The surface this antibody Fv covers is a stretch of strand and loop, bordered by helix and rich in charged side chains. It belongs to a heavy-metal-associated domain-containing protein from Bacteroidota.

Here is the target: MRSVKKSATMAIAIVTFLAFTAFTNYKTETVKIQTSAVCGSCESTLKTALSKVDGIKSVSLNVDNAVLTVKYDSKQADTDKIRKAISLAGYDADDVKADPTAYENLHSCCKKDAVH

And here is the starting design: VH: EVQLQESGPSLVKPSQTLSLTCSVTGDSISSYYWSWIRKFPGNKLEYMGYISQEGRTNYHPSLKSRISITRDTSKNQYYLQLNSVTTEDTATYYCASPIIQVWGAGTTVTVSS VL: DIVLTQSPATLSVTPGDSVSLSCRASQSIEAYLHWYQQKSHESPRLLIKYAKHLHSGIPSRFSGSGSGTDFTLSINSVETEDFGMYFCQQNYNKIWTFGGGTKLEIK

The predicted pose of the binder on its target:
């Protein structure tokens, strides 16, 4: 906050920011994606891979059914980017198959042919 | 807890359009893949198609010319339309999300003159 | 599309018997083969995912094996609650298909 001019400039910026947030409803979306994950250590790998995608808020794997719950900012990410990131981590994501190279680099306990 | 319920006619005449509704409770239909599956007399299952979380569809090729799966996110419902039905379309129709292992109870549709 | 052929069509057994159900794919589907059970008046339920992985809550008498084109569901010591239809299902490609089913019935 500087002179009267600077105070008016700051007030305009504050109003513009508040108006922007009032017009743009920041929307956290939730998507649930079937994965080929088969063990608890798969969650760590998936969390790490998705942490590199802008807009991801949280990642949780249900090991019992292999469903990955992803909360994300829909302005920065979408379900296609999320599925691709899961694929590049070596896991199937709904109807998107795992990247073959990433799959082969998974620990053996994380592969589809692993035994419990 | 997600629950699914099919609704629609139990009798449809040949050459008409079969229209079914799946009502979803317990979560948003934008959260999962949603499917239509049917069981014929004789206990044969057919995976008819699915709609993705963002609304894209994939259909069994034998049905592609006749099938439409759509949704209404404001009603939390998704729909099956099957055009030009014949008696071979007589079946029990299920809505399902195989991902989370949730199935409707099924609705039996008979196609008959 | 990928055709799944199940055999036998019907399998008649006495409770306590051990059985194997076959599913063959018309082309390699790697491990993208899943097993479902459907009892009378019920919706299908998942037993085995990815050929070998027992789904949560499914009794350990169920097991699966195979990859590529030949797959087997095994039930060790069949119980009375196990009678019903068994289906294999593939999601190797975007055109998901079921096998024709095997009816497991009491002898």
């Amino acid at each position: 906050m500087r002179s009267v001019k600077k105070s008016a400039t700051m007030a305009i910026a504050i109003v513009t920011f508040l108006a922007f947030t009032a017009f743009t409803n920041y929307k956290t979306e939730t998507v649930k994606i079937q994965t080929s994950a088969v063990c608890g250590s798969c969650e760590s790998t998936l969390k790490t891979a998705l942490s590199k995608v802008d807009g991801i808020k949280s990642v949780s794997l249900n090991v019992d059914n292999a469903v990955l719950t992803v909360k994300y900012d829909s302005k920065q990410a979408d379900t296609d980017k999320i599925r691709k990131a899961i694929s590049l981590a070596g896991y199937d994501a709904d109807d998107v198959k795992a990247d073959p190279t990433a799959y082969e680099n998974l620990h053996s306990c994380c592969k589809k042919d692993a035994v419990h | 807890e997600v629950q699914l319920q099919e609704s629609g006619p139990s009798l449809v005449k040949p050459s008409q359009t079969l229209s079914l509704t799946c009502s979803v409770t317990g979560d948003s239909i934008s959260s999962y893949y949603w499917s239509w599956i049917r069981k014929f007399p004789g206990n044969k299952l057919e995976y008819m198609g699915y709609i993705s979380q963002e609304g894209r569809t994939n259909y069994h090729p034998s049905l592609k010319s006749r099938i439409s799966i759509t949704r209404d996110t404001s009603k939390n419902q998704y729909y099956l339309q099957l055009n030009s039905v014949t008696t071979e379309d007589t079946a029990t129709y299920y809505c399902a999300s195989p991902i989370i292992q949730v199935w409707g109870a099924g609705t039996t549709v008979t196609v008959s003159s | 599309d990928i055709v799944l052929t199940q055999s036998p069509a019907t399998l008649s057994v006495t409770p306590g018997d051990s059985v194997s159900l076959s599913c063959r794919a018309s082309q390699s589907i790697e491990a993208y083969l899943h097993w479902y059970q459907q009892k009378s008046h019920e919706s299908p339920r998942l037993l085995i995912k990815y050929a070998k992985h027992l789904h949560s809550g499914i009794p350990s008498r169920f097991s699966g094996s195979g990859s590529g084109t030949d797959f087997t569901l095994s039930i060790n010591s069949v119980e009375t609650e196990d009678f019903g239809m068994y289906f294999c299902q593939q999601n190797y490609n975007k055109i998901w298909t079921f096998g024709g089913g095997t009816k497991l019935e009491i002898k």

Numbering runs sequentially along each chain, with no antibody scheme, and binder residues are marked heavy or light. Every structure is a prediction, and every verdict on binding is computed from its interface, never measured.

At the outset, the heavy chain lies along the target's Lys32 and Gln34 and reaches Arg83, Asp94 and Asp95. The light chain covers the target's loops around Ser36, Asp92, Lys97 and Lys112.

We begin with light Tyr32→Ala, Tyr50→Ile and Tyr92→Thr, which together score far below the start. Light Tyr32 in CDR-L1 and Tyr50 in CDR-L2 had hydrogen-bonded to the target's Asp92 and leaned on its Lys112, while light Tyr92 in CDR-L3 held the target's Lys97. Without these rings the model cannot place the binder reliably, and we cannot tell which loss matters most.

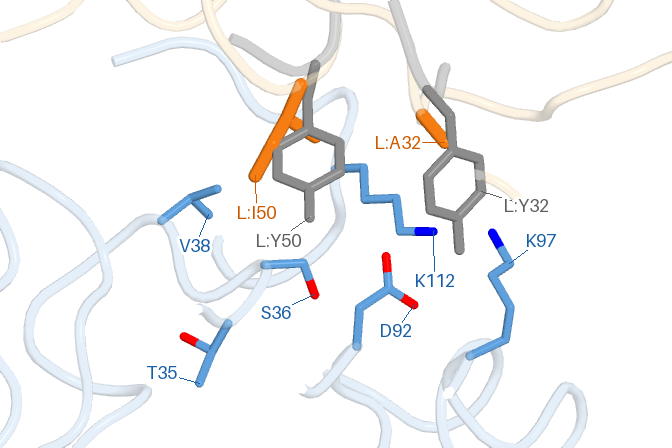
Light Tyr50→Ile and Tyr32→Ala near target Asp92, Lys97 and Lys112, with old side chains gray, new ones orange and target residues blue. Here and below, any dashes link polar atoms that lie close in one sampled model; the description keeps to bonds found in a majority of the models.

The next step, light Ala31→Leu in CDR-L1, is predicted to bind better. Alanine only grazed the target's Lys112, whereas leucine rests against both Lys112 and Asp113. A lysine's stem is hydrocarbon, so the longer nonpolar side chain probably finds useful surface there. This becomes the running best.

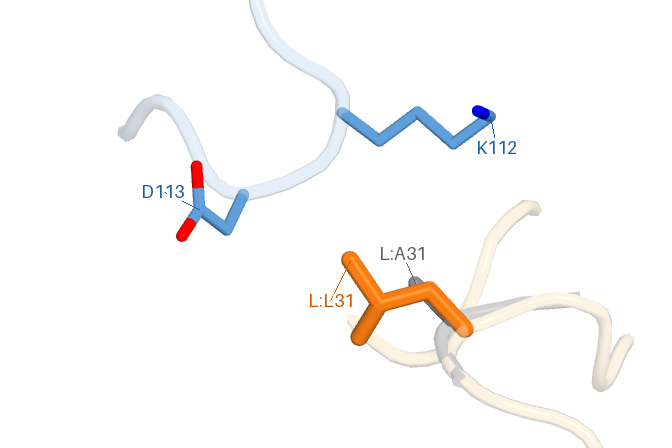
Light Ala31→Leu beside target Lys112 and Asp113.

Light Ser56→Asn, in CDR-L2, scores level with the running best. Both small polar residues lie against the target's Asp64, and the amide adds no new bond. We keep serine.

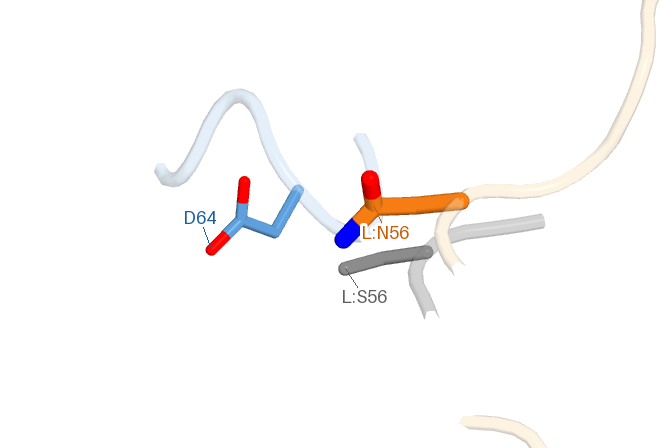
Light Ser56→Asn beside target Asp64.

With light Tyr32→Pro, predicted binding is far worse. Tyrosine reached the target's Asp92, Lys97 and Lys112, but proline holds no lasting contact. New contacts from light Lys49 to the target's Asp64 backbone and from light Lys52 to its Asp113 do not compensate. Proline also constrains the backbone, so a distorted CDR-L1 may matter as much as the missing ring. We set it aside.

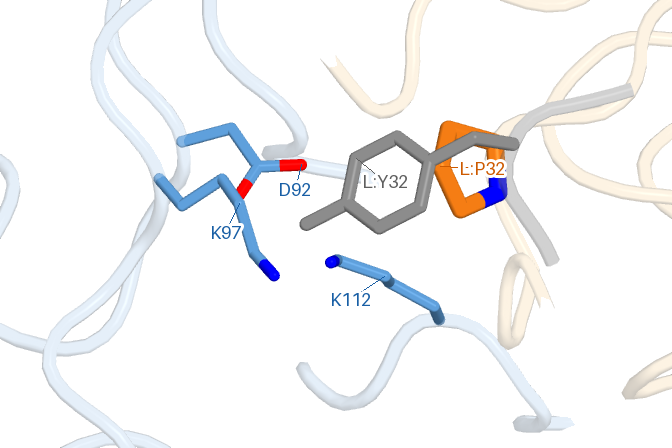
Light Tyr32→Pro near target Asp92, Lys97 and Lys112.

In CDR-H3, heavy Ile100→Leu leaves predicted binding essentially unchanged. Isoleucine brushes the target's Val67, and leucine brushes its Asn65 instead. Neither isomer engages much, and isoleucine stays.

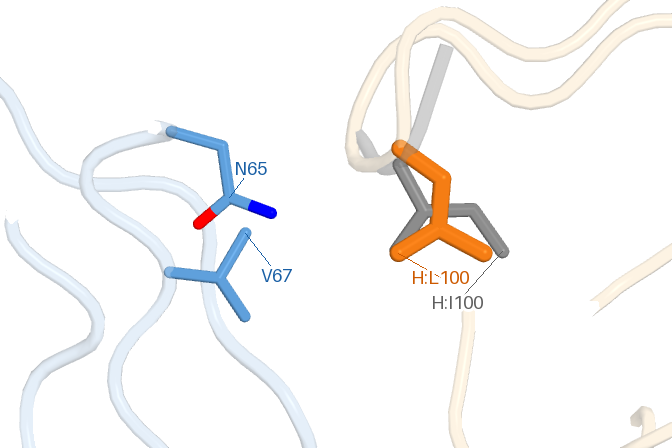
Heavy Ile100→Leu near target Asn65 and Val67.

Now take heavy Tyr32→His and Tyr33→Ala with light Tyr50→Lys. This step scores far below the running best. The heavy tyrosines, both in CDR-H1, had hydrogen-bonded to the target's Lys32 and Asp95 respectively, and light Tyr50 to its Asp92. With both chains disturbed, no dependable binding arrangement emerges. As in the opening step, light Tyr50 is among the losses, which is suggestive but does not isolate it.

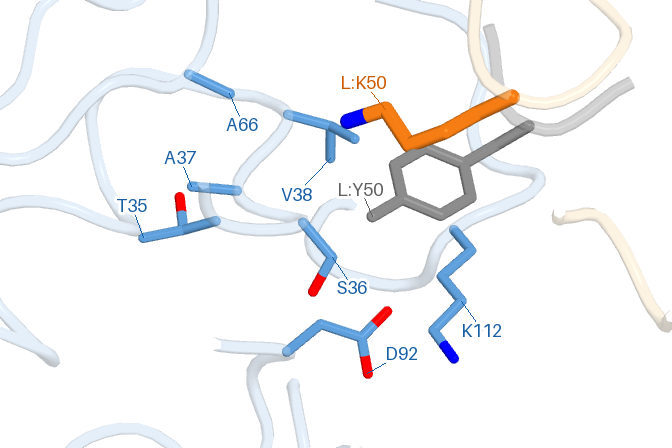
Light Tyr50→Lys near target Ser36, Asp92 and Lys112.

Heavy Ser31→Phe, light Ser56→Lys and light Lys94→His together score about even with the running best. In CDR-H1, phenylalanine keeps the backbone hydrogen bond to the target's Lys32 and adds packing against Thr30 and Lys32. The new lysine forms a salt bridge with the target's Asp64, and the histidine, in CDR-L3, adds a hydrogen bond to its Asp95. However, heavy Tyr50 loses its own bond to Asp95, and light Tyr32 slips off the target's Lys112. Gains and losses may cancel, and nothing is carried forward.

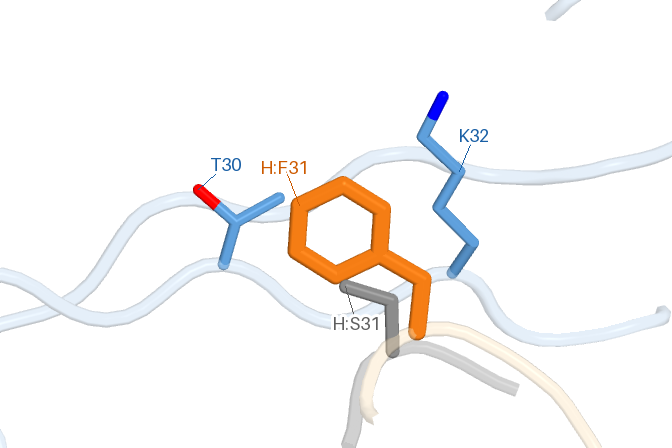
Heavy Ser31→Phe beside target Thr30 and Lys32.

Then comes light His53→Arg in CDR-L2, and the design is predicted to bind better. Histidine sat against the target's Val38 and Lys112 and bonded to the Lys112 backbone. Arginine keeps that bond and also reaches the backbone of the target's Ser36 and Ala37. Its long reach and hydrogen-bond donors suit exposed loop carbonyls, which plausibly outweighs the packing that light Ser56 and Lys94 give up. Arginine joins the running best.

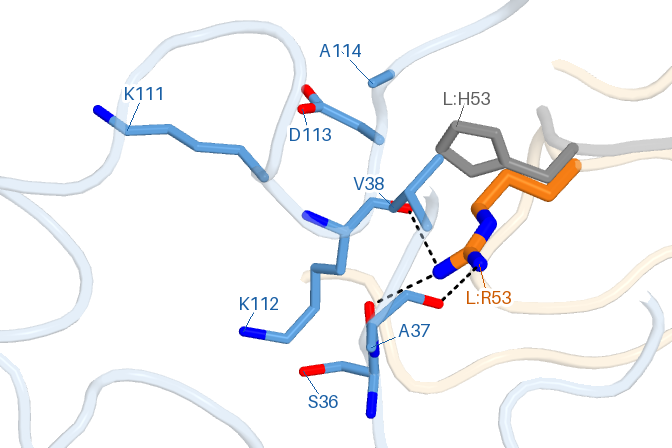
Light His53→Arg among target Ser36, Ala37, Val38 and Lys112.

Heavy Ser31→Phe, this time alone, scores neither above nor below the running best to any real degree. The ring again covers the target's Thr30 and Lys32, but serine's recently gained hydrogen bond to the Thr30 backbone goes, as does a salt bridge from light Lys94 to the target's Asp95. It looks like an even trade, so serine remains.

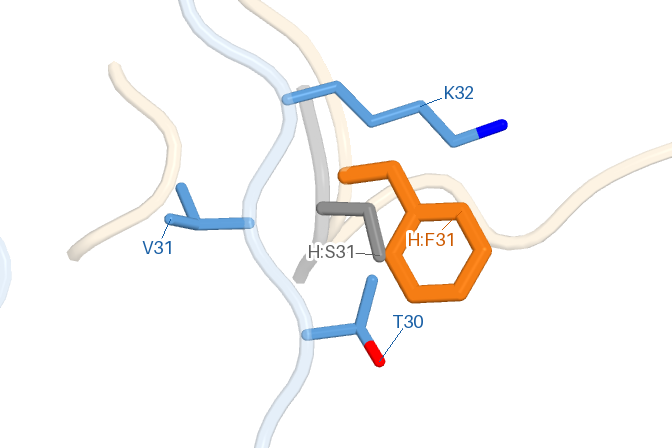
Heavy Ser31→Phe against target Thr30, Val31 and Lys32.

Combining light Leu31→Phe, Ser56→Asp and Tyr92→Arg gives far worse predicted binding. Phenylalanine leaves leucine's place on the target's Lys112 and Asp113 for its Tyr103. Arginine drops tyrosine's packing and backbone bond with the target's Lys97, and aspartate, like serine, hardly meets its Asp64. Both of those substitutions bring like charges near one another, which could add to the cost, but we cannot apportion it. All three are discarded.

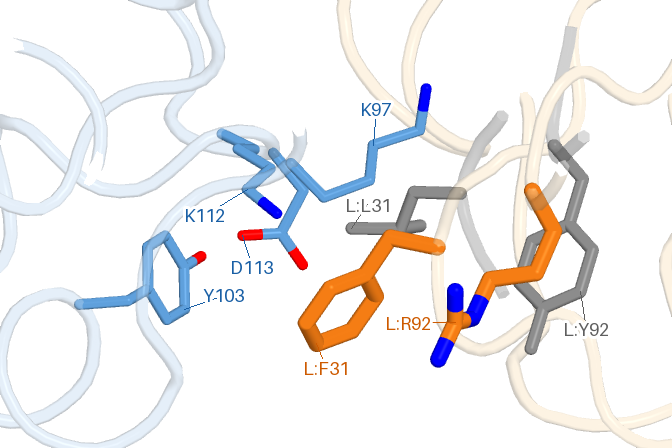
Light Leu31→Phe and Tyr92→Arg near target Lys97, Tyr103, Lys112 and Asp113.

Our next step is heavy Ser31→Lys, Tyr32→Lys and Gln53→His, and it scores below the running best. In CDR-H2, glutamine had hydrogen-bonded to the target's Lys32 backbone, Arg83 and Asp94, while histidine merely rests on its Val31 and Thr79. Tyrosine's bond to the target's Lys32 disappears too, and both new lysines crowd that positive residue. Lost bonds and repulsion are both plausible causes, and the running best stands.

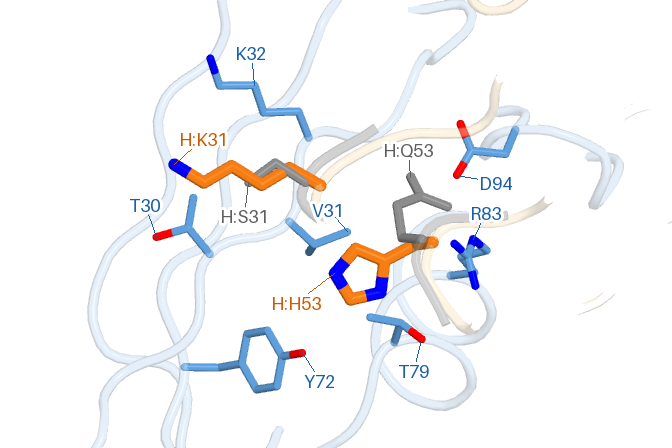
Heavy Gln53→His and Ser31→Lys near target Thr30, Lys32, Arg83 and Asp94.

With heavy Ser31→Phe, Tyr33→Gln and Ile99→Leu, the design is predicted to bind better. Phenylalanine lies on the target's Thr30 and Lys32 as before. Glutamine gives up tyrosine's bond to the target's Asp95 and only skims Asp94, while leucine, in CDR-H3, keeps the target's Gln34 but leaves Val67. These contacts hardly explain the gain, and phenylalanine alone was neutral. Perhaps the interface settles differently, since heavy Glu54, light Lys52 and light Arg53 gain packing on the target's Thr79, Asp113 and Val38 respectively. We carry all three forward.

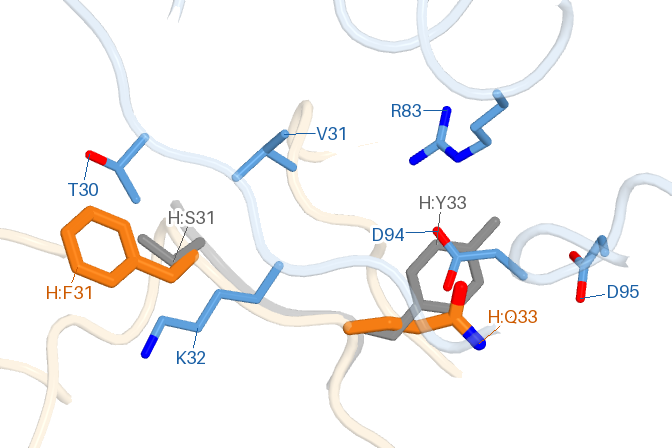
Heavy Ser31→Phe and Tyr33→Gln near target Thr30, Lys32, Asp94 and Asp95.

Heavy Ile100→Gln with light Tyr32→Val and Tyr92→Leu scores above the running best. Isoleucine by now touched the target's Val67; glutamine keeps that, adds Asn65 and makes a backbone hydrogen bond with the target's Gln34. Valine and leucine surrender most of the tyrosines' contacts with the target's Asp92 and Lys97, but light Asn91 takes over the backbone bond to Lys97. All three are kept, with the credit undivided. So these tyrosines are replaceable in this setting, which suggests that proline's earlier cost involved the backbone.

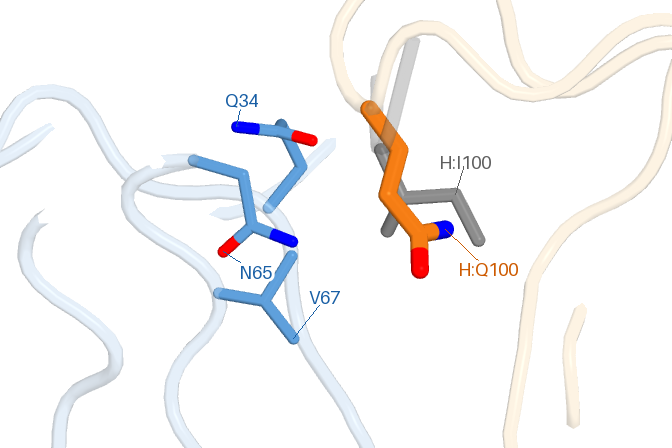
Heavy Ile100→Gln beside target Gln34, Asn65 and Val67.

Light Tyr50→Gln, on its own, is predicted to bind far worse. Glutamine still touches the target's Ser36, but loses tyrosine's packing on Lys112 and its hydrogen bond to Asp92. Elsewhere, heavy Gln100 lets go of the target's Gln34 and Val67, and light Lys52 loses a salt bridge to its Asp113. The ring seems to steady more than its own neighborhood, so it stays.

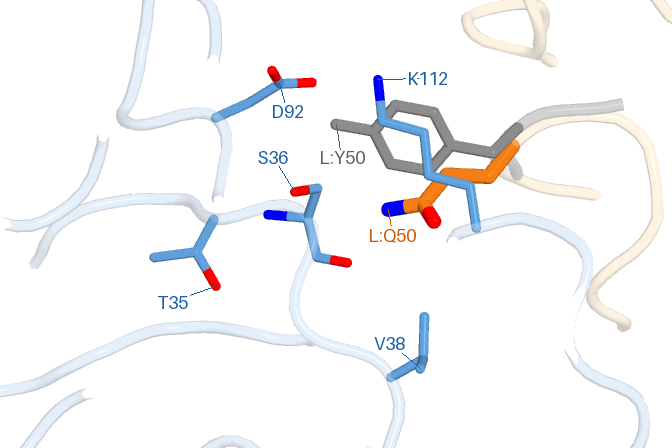
Light Tyr50→Gln near target Ser36, Asp92 and Lys112.

Light Tyr50→Glu scores far below the running best. Glutamate makes a salt bridge with the target's Lys112, but puts negative charge beside its Asp92, where tyrosine offered a hydrogen bond. Light Lys52 also comes off the target's Asp113. Since neutral glutamine fared badly too, repulsion is unlikely to be the whole story; both lack the ring and its well-placed hydroxyl. Tyrosine is retained.

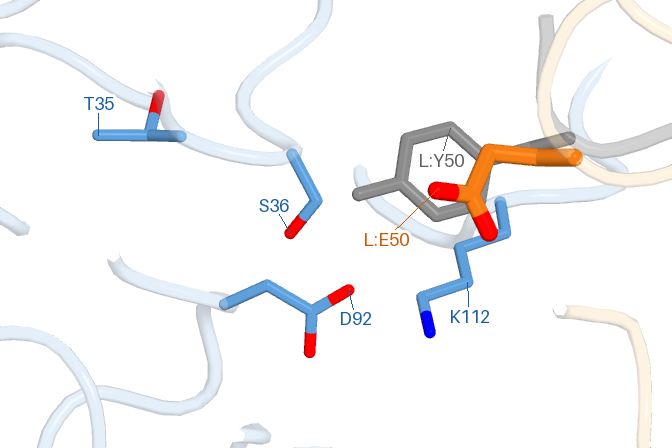
Light Tyr50→Glu near target Ser36, Asp92 and Lys112.

The overall best therefore carries heavy Phe31, Gln33, Leu99 and Gln100, with light Leu31, Val32, Arg53 and Leu92. It is predicted to bind far better than the start, with a confidently modelled interface.

Here is its sequence: VH: EVQLQESGPSLVKPSQTLSLTCSVTGDSISFYQWSWIRKFPGNKLEYMGYISQEGRTNYHPSLKSRISITRDTSKNQYYLQLNSVTTEDTATYYCASPLQQVWGAGTTVTVSS VL: DIVLTQSPATLSVTPGDSVSLSCRASQSIELVLHWYQQKSHESPRLLIKYAKRLHSGIPSRFSGSGSGTDFTLSINSVETEDFGMYFCQQNLNKIWTFGGGTKLEIK

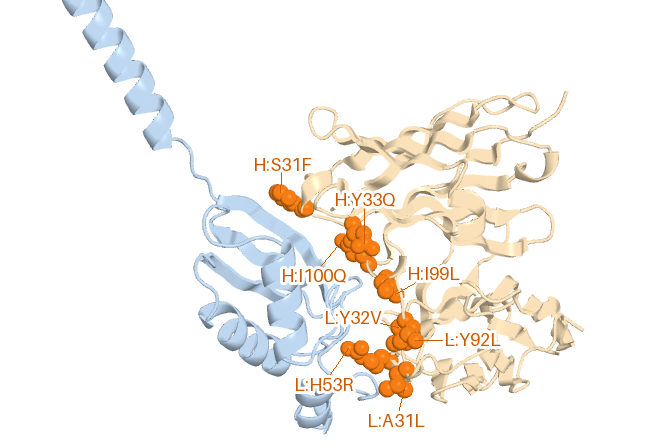
The final complex, with the target pale blue, the binder pale orange and side chains that differ from the start as orange spheres.

So what does this target want? The predictions most clearly favor tyrosine at light 50, lying across the target's Ser36 and Lys112 and bonding to Asp92. They favor arginine at light 53 to reach the target's loop backbone, and leucine at light 31 beside its Asp113.

On the heavy side, the evidence comes from grouped substitutions. It favors keeping Tyr32 and Gln53 as hydrogen-bond partners for the target's Lys32, Arg83 and Asp94, and accommodates glutamine at heavy 100 by the target's Gln34. Heavy Asp27, Glu54 and Arg56 supply salt bridges throughout, though they are never varied. Heavy 31 accepts serine or phenylalanine, light 56 shows no clear preference, and heavy 33, light 32 and light 92 can lose their rings in the right company.

The predictions argue against replacing light Tyr50, against proline at light 32 and, more tentatively, against setting like charges beside the target's Lys32, Asp92 or Lys97.